# Designing a minibinder against bacterial ribonuclease H

A tryptophan on a helix of the target offers its broad aromatic ring amid polar side chains, near a loop of threonine, alanine and serine. The target is bacterial ribonuclease H, which cleaves the RNA strand of RNA–DNA hybrids. None of these binders has been made or assayed, so every structure and outcome is a prediction.

Target sequence: MKKVIIYTDGACRGNGQENTIGAYGIVLMYGEHKKEIKKAFRDTTNNIMELSAVVEALSLLKEPCSIELYSDSAYVINAINQKWLDNWKKNNWKTASKSPVKNKELWEKLDELLKKHSVKFIKVKGHSDNEYNNRCDKLANEAMDEFNV

Starting binder, 75 residues: SEEEARLALADILEEMLQLVYSKMQDADSPEEVYRYIRIKDELFRIAEEYGLTENLEFYRDLLDKYVAEFEKSQQ

Computed backbone of the complex, before any changes:
């Protein structure tokens, strides 16, 4: 199995306003190869960007891989490592009120990708000195800057 | 309706408990963790008052486990 290291970061500007713009940055590394991705979206949230980055990064892999995925998103990391995702699946994708879980379709896509790959989710603490997490943040900001041009 | 409001409260409490868990994980001091423990306790007191404890059982178990491990580490 190929070993891949992935860093993702999502961001959102104007949160809670009509003119929200968000983006994500992704760094994928395999051996000496490195690939960077940035993409911006209108009318989104930070959590959607964080989750979308992970889904996009895993979707780019053409074959089963052994992956270490680094994210500062408690939303994504806890859903996997603290089994929120497994609990949602067990409860037919319902919240405490029995309403549909937010972002269900993205979570379903991630669940399918996790069946293809061996993924270890690793929490990066926000505002850390992590070079690649900081690079993903810069990529996201660049995407948002370019989106308005 | 009152029942619709009660169920909306269940979802609000769920999101707040998720946030509290995340804040405990990212805490920079034991004092900060203890403050979030007190917030967690109050959220479950509200859940009990409105008959929502069963709706939030998963998060109670998750947070109780975290708090037990945290308190053990402080001995």
């Amino acid at each position: 199995m190929k070993k891949v290291i992935i860093y993702t970061d999502g961001a959102c500007r104007g949160n809670g306003q009509e003119n929200t713009i968000g983006a994500y940055g992704i760094v994928l590394m395999y051996g000496e190869h490195k690939k960077e991705i940035k993409k911006a979206f209108r009318d989104t949230t930070n959590n959607i960007m964080e989750l979308s980055a992970v889904v996009e990064a895993l979707s780019l892999l053409k074959e089963p891989c052994s992956i270490e995925l680094y994210s500062d998103s408690a939303y994504v990391i806890n859903a996997i490592n603290q089994k929120w995702l497994d609990n949602w699946k067990k409860n037919n994708w319902k919240t405490a009120s029995k309403s549909p879980v937010k972002n269900k379709e993205l979570w379903e896509k991630l669940d399918e990708l996790l069946k293809k790959h061996s993924v270890k989710f690793i929490k990066v603490k926000g505002h850390s000195d992590n070079e690649y997490n900081n690079r993903c943040d810069k990529l996201a900001n660049e995407a948002m800057d370019e989106f308005n041009v | 309706s009152e029942e619709e409001a009660r169920l909306a409260l269940a979802d609000i409490l769920e999101e707040m408990l998720q946030l509290v868990y995340s804040k405990m994980q990212d805490a920079d001091s034991p004092e900060e963790v203890y403050r979030y423990i007190r917030i967690k306790d109050e959220l479950f007191r509200i859940a009990e008052e409105y008959g929502l404890t069963e709706n939030l059982e998963f998060y109670r178990d998750l947070l109780d486990k975290y708090v037990a491990e945290f308190e053990k580490s402080q001995q």

The tryptophan is target W84, and the loop includes target T95, A96 and S97. The binder meets both with helices 1 and 3. Each variant edits the running best, initially the starting binder. Residues belong to the binder unless marked as the target's.

## 1. What do L7F, D11A and L56Y do?

The modelled interaction gets much weaker, and the edits are dropped. On helix 1, D11 hydrogen-bonds to target T95 and S97 while L7 rests against that serine; L56, on helix 3, only grazes target A96. The variant cannot be placed reliably on the target. Alanine's inability to make aspartate's side-chain bonds is a likely cause, though the other edits may contribute.

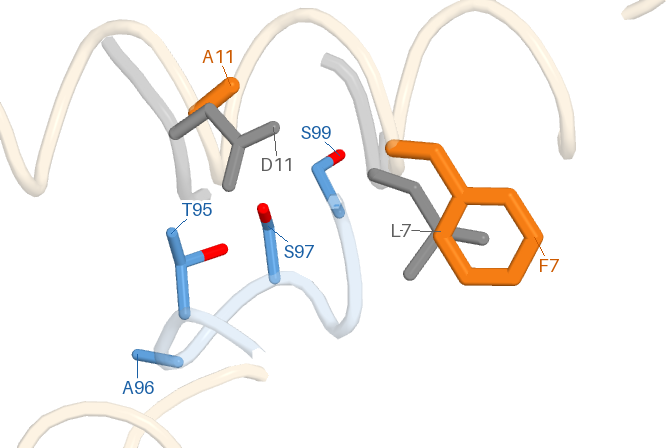
D11A and L7F near target T95, A96, S97 and S99, with old side chains gray, new ones orange and target residues blue. Dashes in these pictures mark polar contacts in a single prediction; only those that persist from model to model count as bonds in the text.

## 2. How does the binder fare with L7R and A27L?

This pair weakens the modelled interaction and is not kept. Arginine puts a long, charged chain where L7 lies against target S97, while A27, in a loop, has no lasting contact to lose. That makes position 7 the likelier culprit, but no dependable binding arrangement emerges to confirm it.

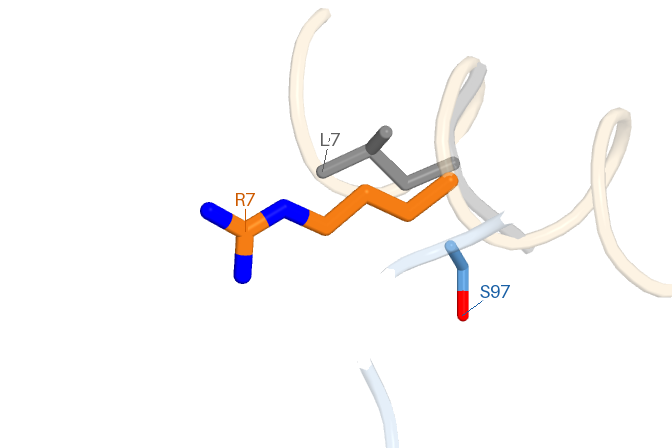
L7R beside target S97.

## 3. What follows from E15I and L62Q?

The modelled interaction is about unchanged, so the starting binder remains the running best. Isoleucine gives up the salt bridge from E15, on helix 1, to target K102. On helix 3, glutamine exchanges leucine's packing against target W84 for a hydrogen bond to the backbone of target Q82. Loss and gain may cancel, or each may matter little.

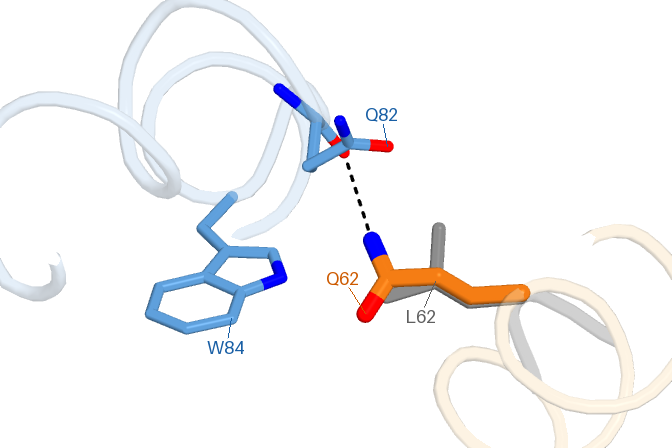
L62Q with target Q82 and W84.

## 4. What is the effect of A27Y, N55L and F58H?

The result is a weaker modelled interaction, and the variant is set aside. On helix 3, leucine loses the hydrogen bond from N55 to the backbone of target A96. Histidine lies against that alanine, whereas F58 covers target W84 and N87. Y27 merely brushes target K125.

Helix 1 changes partners too: E14 gains hydrogen bonds to target T95 and S97, D11 loses its bond to that threonine, and L7 and A10 lose their packing. The new bonds apparently fail to compensate.

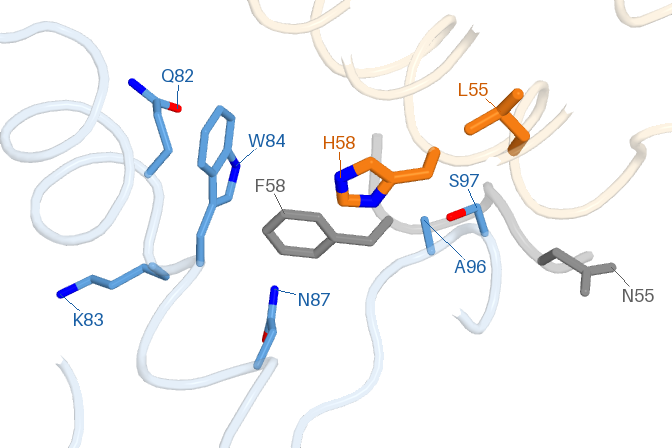
F58H and N55L with target residues including W84, N87, A96 and S97.

## 5. What happens with L7E, A10L and Q18R?

The modelled interaction weakens sharply, and the running best stands. Beforehand, these helix 1 positions touch target S97, A96 and W84, respectively; afterwards, the binder's placement is uncertain. New charges at packing positions may be costly, or leucine may crowd the target loop, but the variant cannot separate these possibilities.

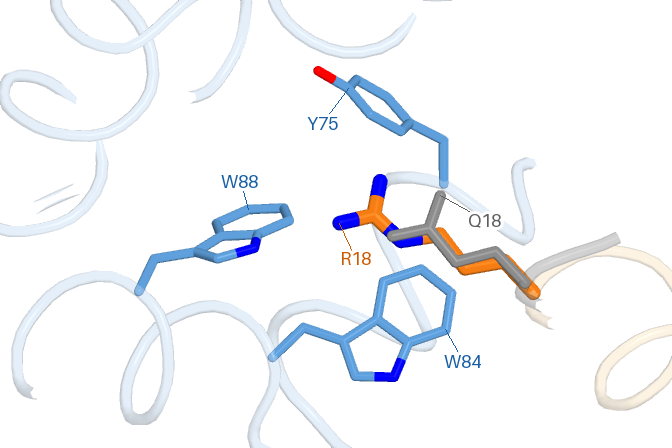
Q18R among target Y75, W84 and W88.

## 6. Where do E14W and Q25N lead?

They lead to a much weaker modelled interaction and are discarded. On helix 1, E14 touches target A96 and hydrogen-bonds to its backbone, while Q25 bonds to target N78. Tryptophan may be too bulky beside the loop, and asparagine too short to replace glutamine. Without a trustworthy model of the complex, both remain guesses.

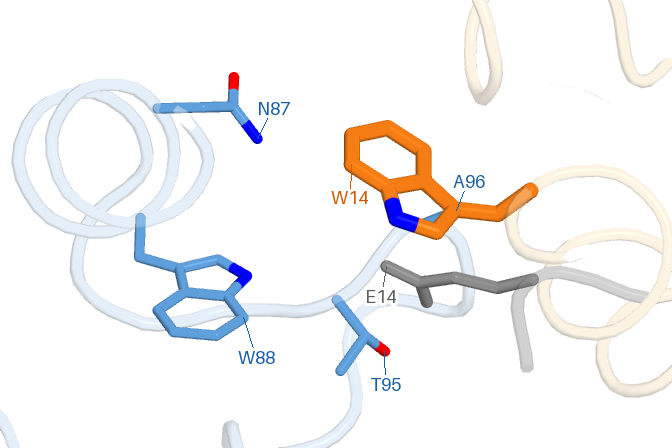
E14W near target N87, W88, T95 and A96.

## 7. How do A10W, Q18V and N55E play out?

The modelled interaction becomes far weaker, so none is retained. A10 and N55 originally sit against target A96, and Q18 against target W84; the variant finds no convincing fit. Tryptophan needs much more room than alanine, and glutamate lacks asparagine's hydrogen-bond donor. Valine, short and branched near the backbone, may suit the helix poorly and fall short of the target's ring.

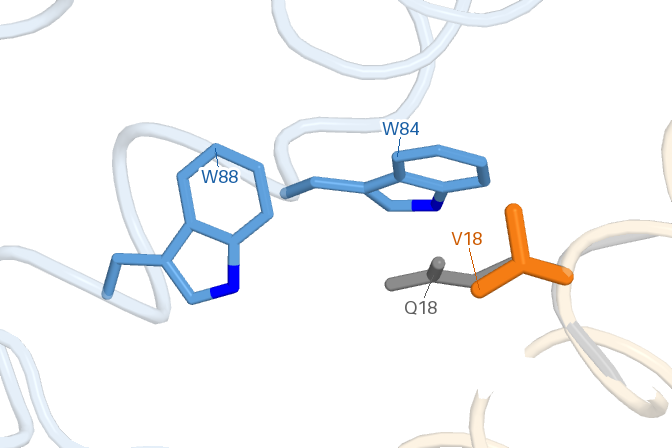
Q18V, overlaid on the earlier design's pose, with target W84 and W88.

## 8. What comes of Q18M, Q25A and L62Q?

The modelled interaction gets stronger, and this variant becomes the running best. M18 packs against target W84 as glutamine did, but with a flexible, nonpolar chain whose sulfur suits aromatic rings. A25 gives up the hydrogen bond to target N78, and Q62 leaves target W84 to skim target Q82.

Methionine is a plausible source of the gain, since L62Q also appears in the neutral variant 3. Still, no variant isolates it.

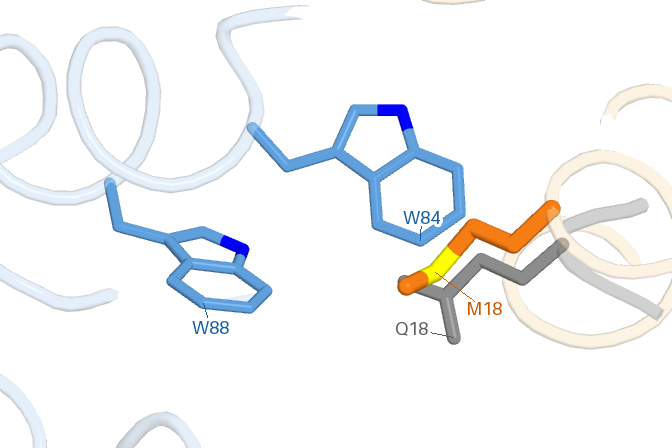
Q18M beside target W84 and W88.

## 9. What do L7M, M18I and A27E bring?

They make the modelled interaction much weaker and are rejected. L7 and M18 contact target S97 and W84, respectively, while A27 has no regular partner. The new contacts cannot be read with confidence. Isoleucine is nonpolar like methionine but branches early, like the valine of variant 7, so shape may matter at position 18. Both variants carry other edits, however.

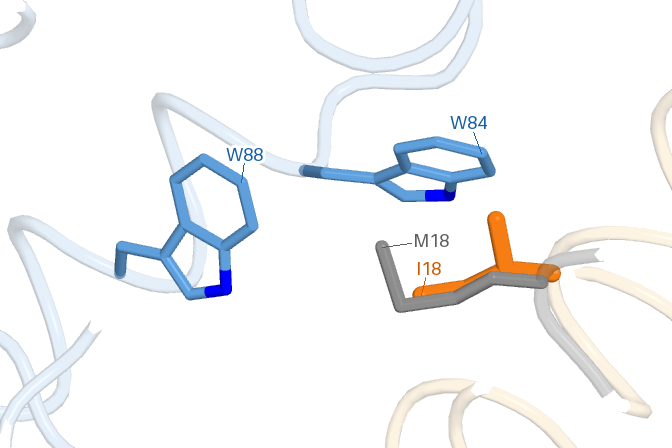
M18I with target W84 and W88.

## 10. How does the design respond to E15W and Q62L?

Its modelled interaction weakens, so E15 and Q62 stay. Tryptophan forfeits the salt bridge to target K102 and finds no stable replacement, while the restored leucine only brushes target Q82 and W84. Variant 3 loses the same bridge without evident harm, so the cost may instead involve tryptophan itself or the removal of Q62.

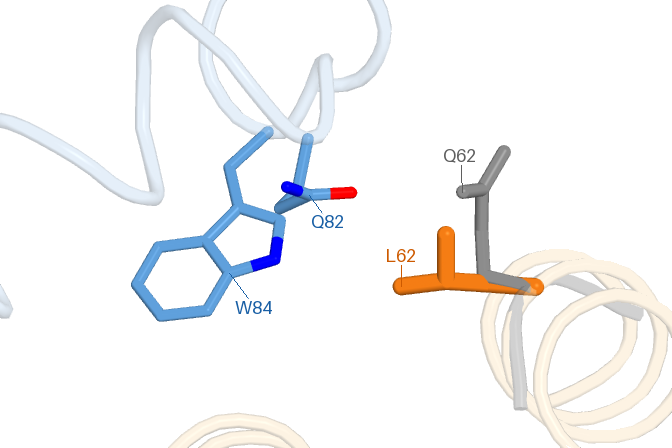
Q62L near target Q82 and W84.

## 11. What changes with L7E and F58Y?

A far weaker modelled interaction results, and neither edit is kept. E7 still lies against target S97. Y58 preserves the packing against target W84 and N87, and adds hydrogen bonds to the backbone of target Q82 and K83. These contacts do not explain the decline. One possibility is the cost of stripping water from glutamate, as L7E also appears in variant 5.

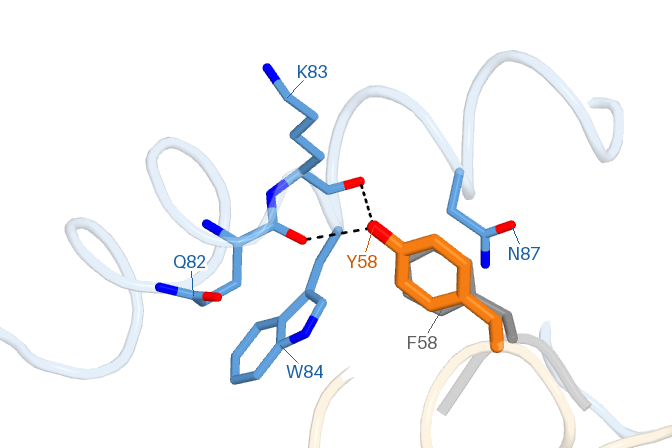
F58Y among target Q82, K83, W84 and N87.

## 12. What do E2R and Y21W do together?

They strengthen the modelled interaction, and both enter the running best. On helix 1, Y21 touches and hydrogen-bonds to target Q82. Tryptophan drops that bond, but its larger ring spans target Q82 and W84. The gain comes although E15 loses its salt bridge and F58 its contact with target W84.

Position 2 has no consistent target contact before or after, so the wider aromatic packing is the likelier explanation, though the altered charge could contribute.

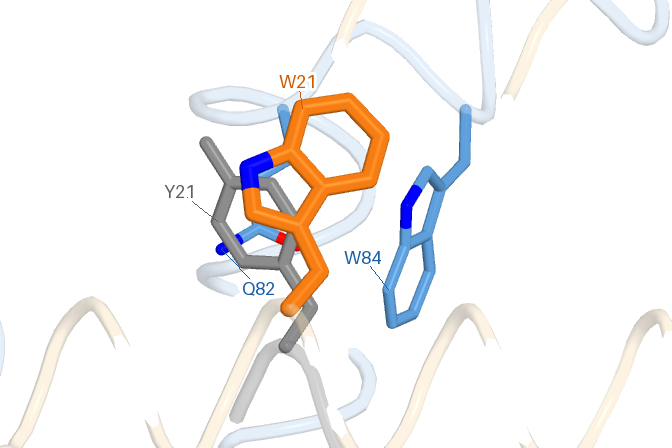
Y21W beside target Q82 and W84.

## 13. What is the outcome of A10W and A25D?

The modelled interaction is much weaker, and the pair is abandoned. A10 sits against target A96 and A25 lightly touches target Q82, but the variant has no well-defined placement. As in variant 7, tryptophan may overfill the space by the target loop. Aspartate also favors a helix less than alanine does.

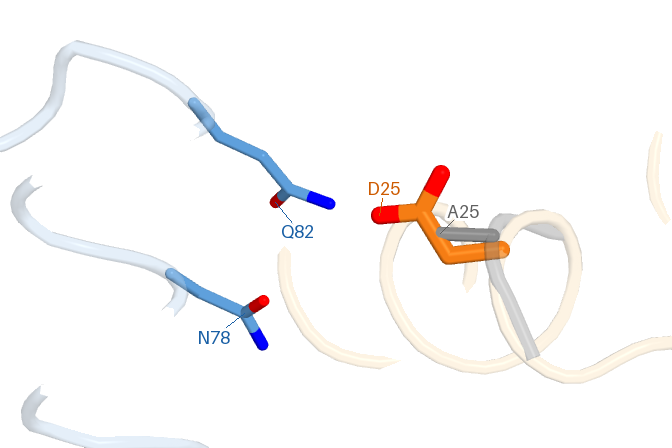
A25D, superimposed on the earlier design's pose, with target N78 and Q82.

## 14. How do D11V and S22N fare?

They greatly weaken the modelled interaction, leaving the running best as it is. Valine cannot reproduce the side-chain hydrogen bonds from D11 to target T95 and S97. Farther along helix 1, asparagine may disturb the bond from S22 to target N78. The new complex is too uncertain to inspect, but the echo of variant 1 points toward the loss of aspartate.

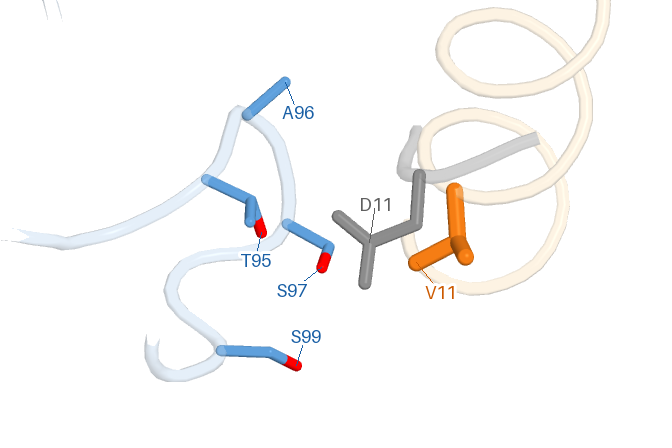
D11V near target T95, A96, S97 and S99.

## 15. What results from D26E, N55V and F58Q?

The modelled interaction ends up far weaker, and the edits go no further. E26, on helix 1, preserves the salt bridge to target K123. Valine loses the hydrogen bond from N55 to the backbone of target A96, and A10 stops packing there too.

Q58 stays against target N87 but leaves target K83. It hydrogen-bonds to target N87 and N91, and Q62 also bonds to the former. Such polar contacts compete with water and may not repay the lost packing.

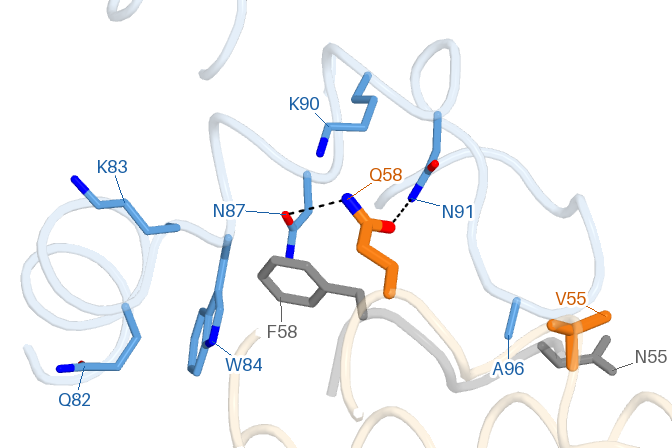
F58Q and N55V with target residues including K83, W84, N87, N91 and A96.

## 16. Where do E14G and M16L take the design?

The modelled interaction grows stronger, making this the running best. Glycine gives up the contacts of E14 with target A96, while position 16, also on helix 1, has no persistent target contact in either form. L7 now packs against target A96, and D11 gains packing against target T95 and a hydrogen bond to the backbone of target A96.

Meanwhile, A10 loses its packing, and S22 and N55 lose their hydrogen bonds to the target. Removing a side chain may let the target loop settle closer to D11, although leucine could also help from within the binder.

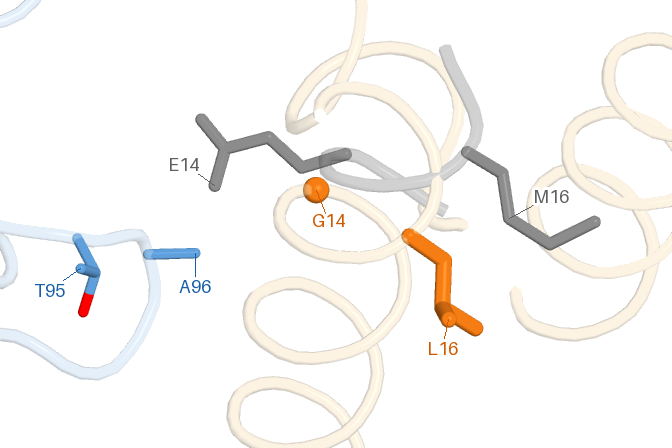
E14G and M16L with target T95 and A96.

## 17. What happens with D11Q, W21H and Q62L?

The modelled interaction gets much weaker, and the edits are not adopted. D11 bonds along target T95, A96 and S97, W21 covers target Q82 and W84, and Q62 grazes target Q82 and K83. No reliable arrangement is found for the variant. Glutamine is longer than aspartate and uncharged, and histidine offers less surface than tryptophan, so both patches may suffer.

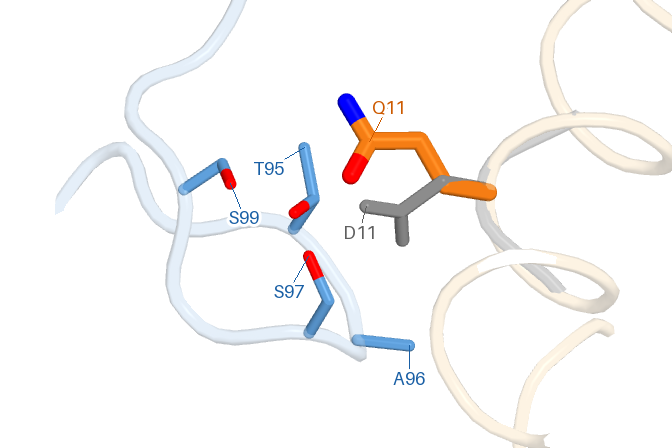
D11Q, laid over the earlier design's pose, with target T95, A96, S97 and S99.

## The resulting design

The overall best is variant 16, which carries E2R, E14G, M16L, Q18M, Y21W, Q25A and L62Q. Its modelled interaction is far stronger than the starting binder's, and its interface is predicted with confidence.

Final sequence: SREEARLALADILGELLMLVWSKMADADSPEEVYRYIRIKDELFRIAEEYGLTENLEFYRDQLDKYVAEFEKSQQ

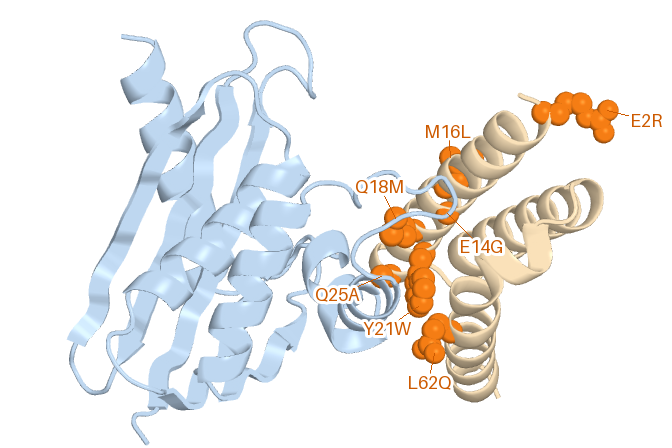
The whole final complex, with the target pale blue, the binder pale orange and side chains that differ from the start as orange spheres.

## What this target wants from a binder

At the loop of target T95, A96 and S97, the predictions favor a short hydrogen-bond acceptor, D11, beside the nonpolar L7, with small residues at positions 10 and 14. Around target W84, they favor the flexible M18 and the aromatic rings of W21 and F58. In the final model F58 again touches that tryptophan, along with target K83 and N87, while Y66 lies against target Q82.

Target lysines supply further contacts in that model: E15 forms a salt bridge with target K102, D26 forms one with target K123, and the backbone of A27 hydrogen-bonds to target K125.

The predictions disfavor variants that replace L7, D11, N55 or F58, put bulk at positions 10 or 14, or place an early-branching or positively charged chain at position 18. Because the edits come in groups, these preferences are inferences. Overall, the predictions appear to favor a close fit to the loop and nonpolar cover for target W84 over simply adding hydrogen bonds.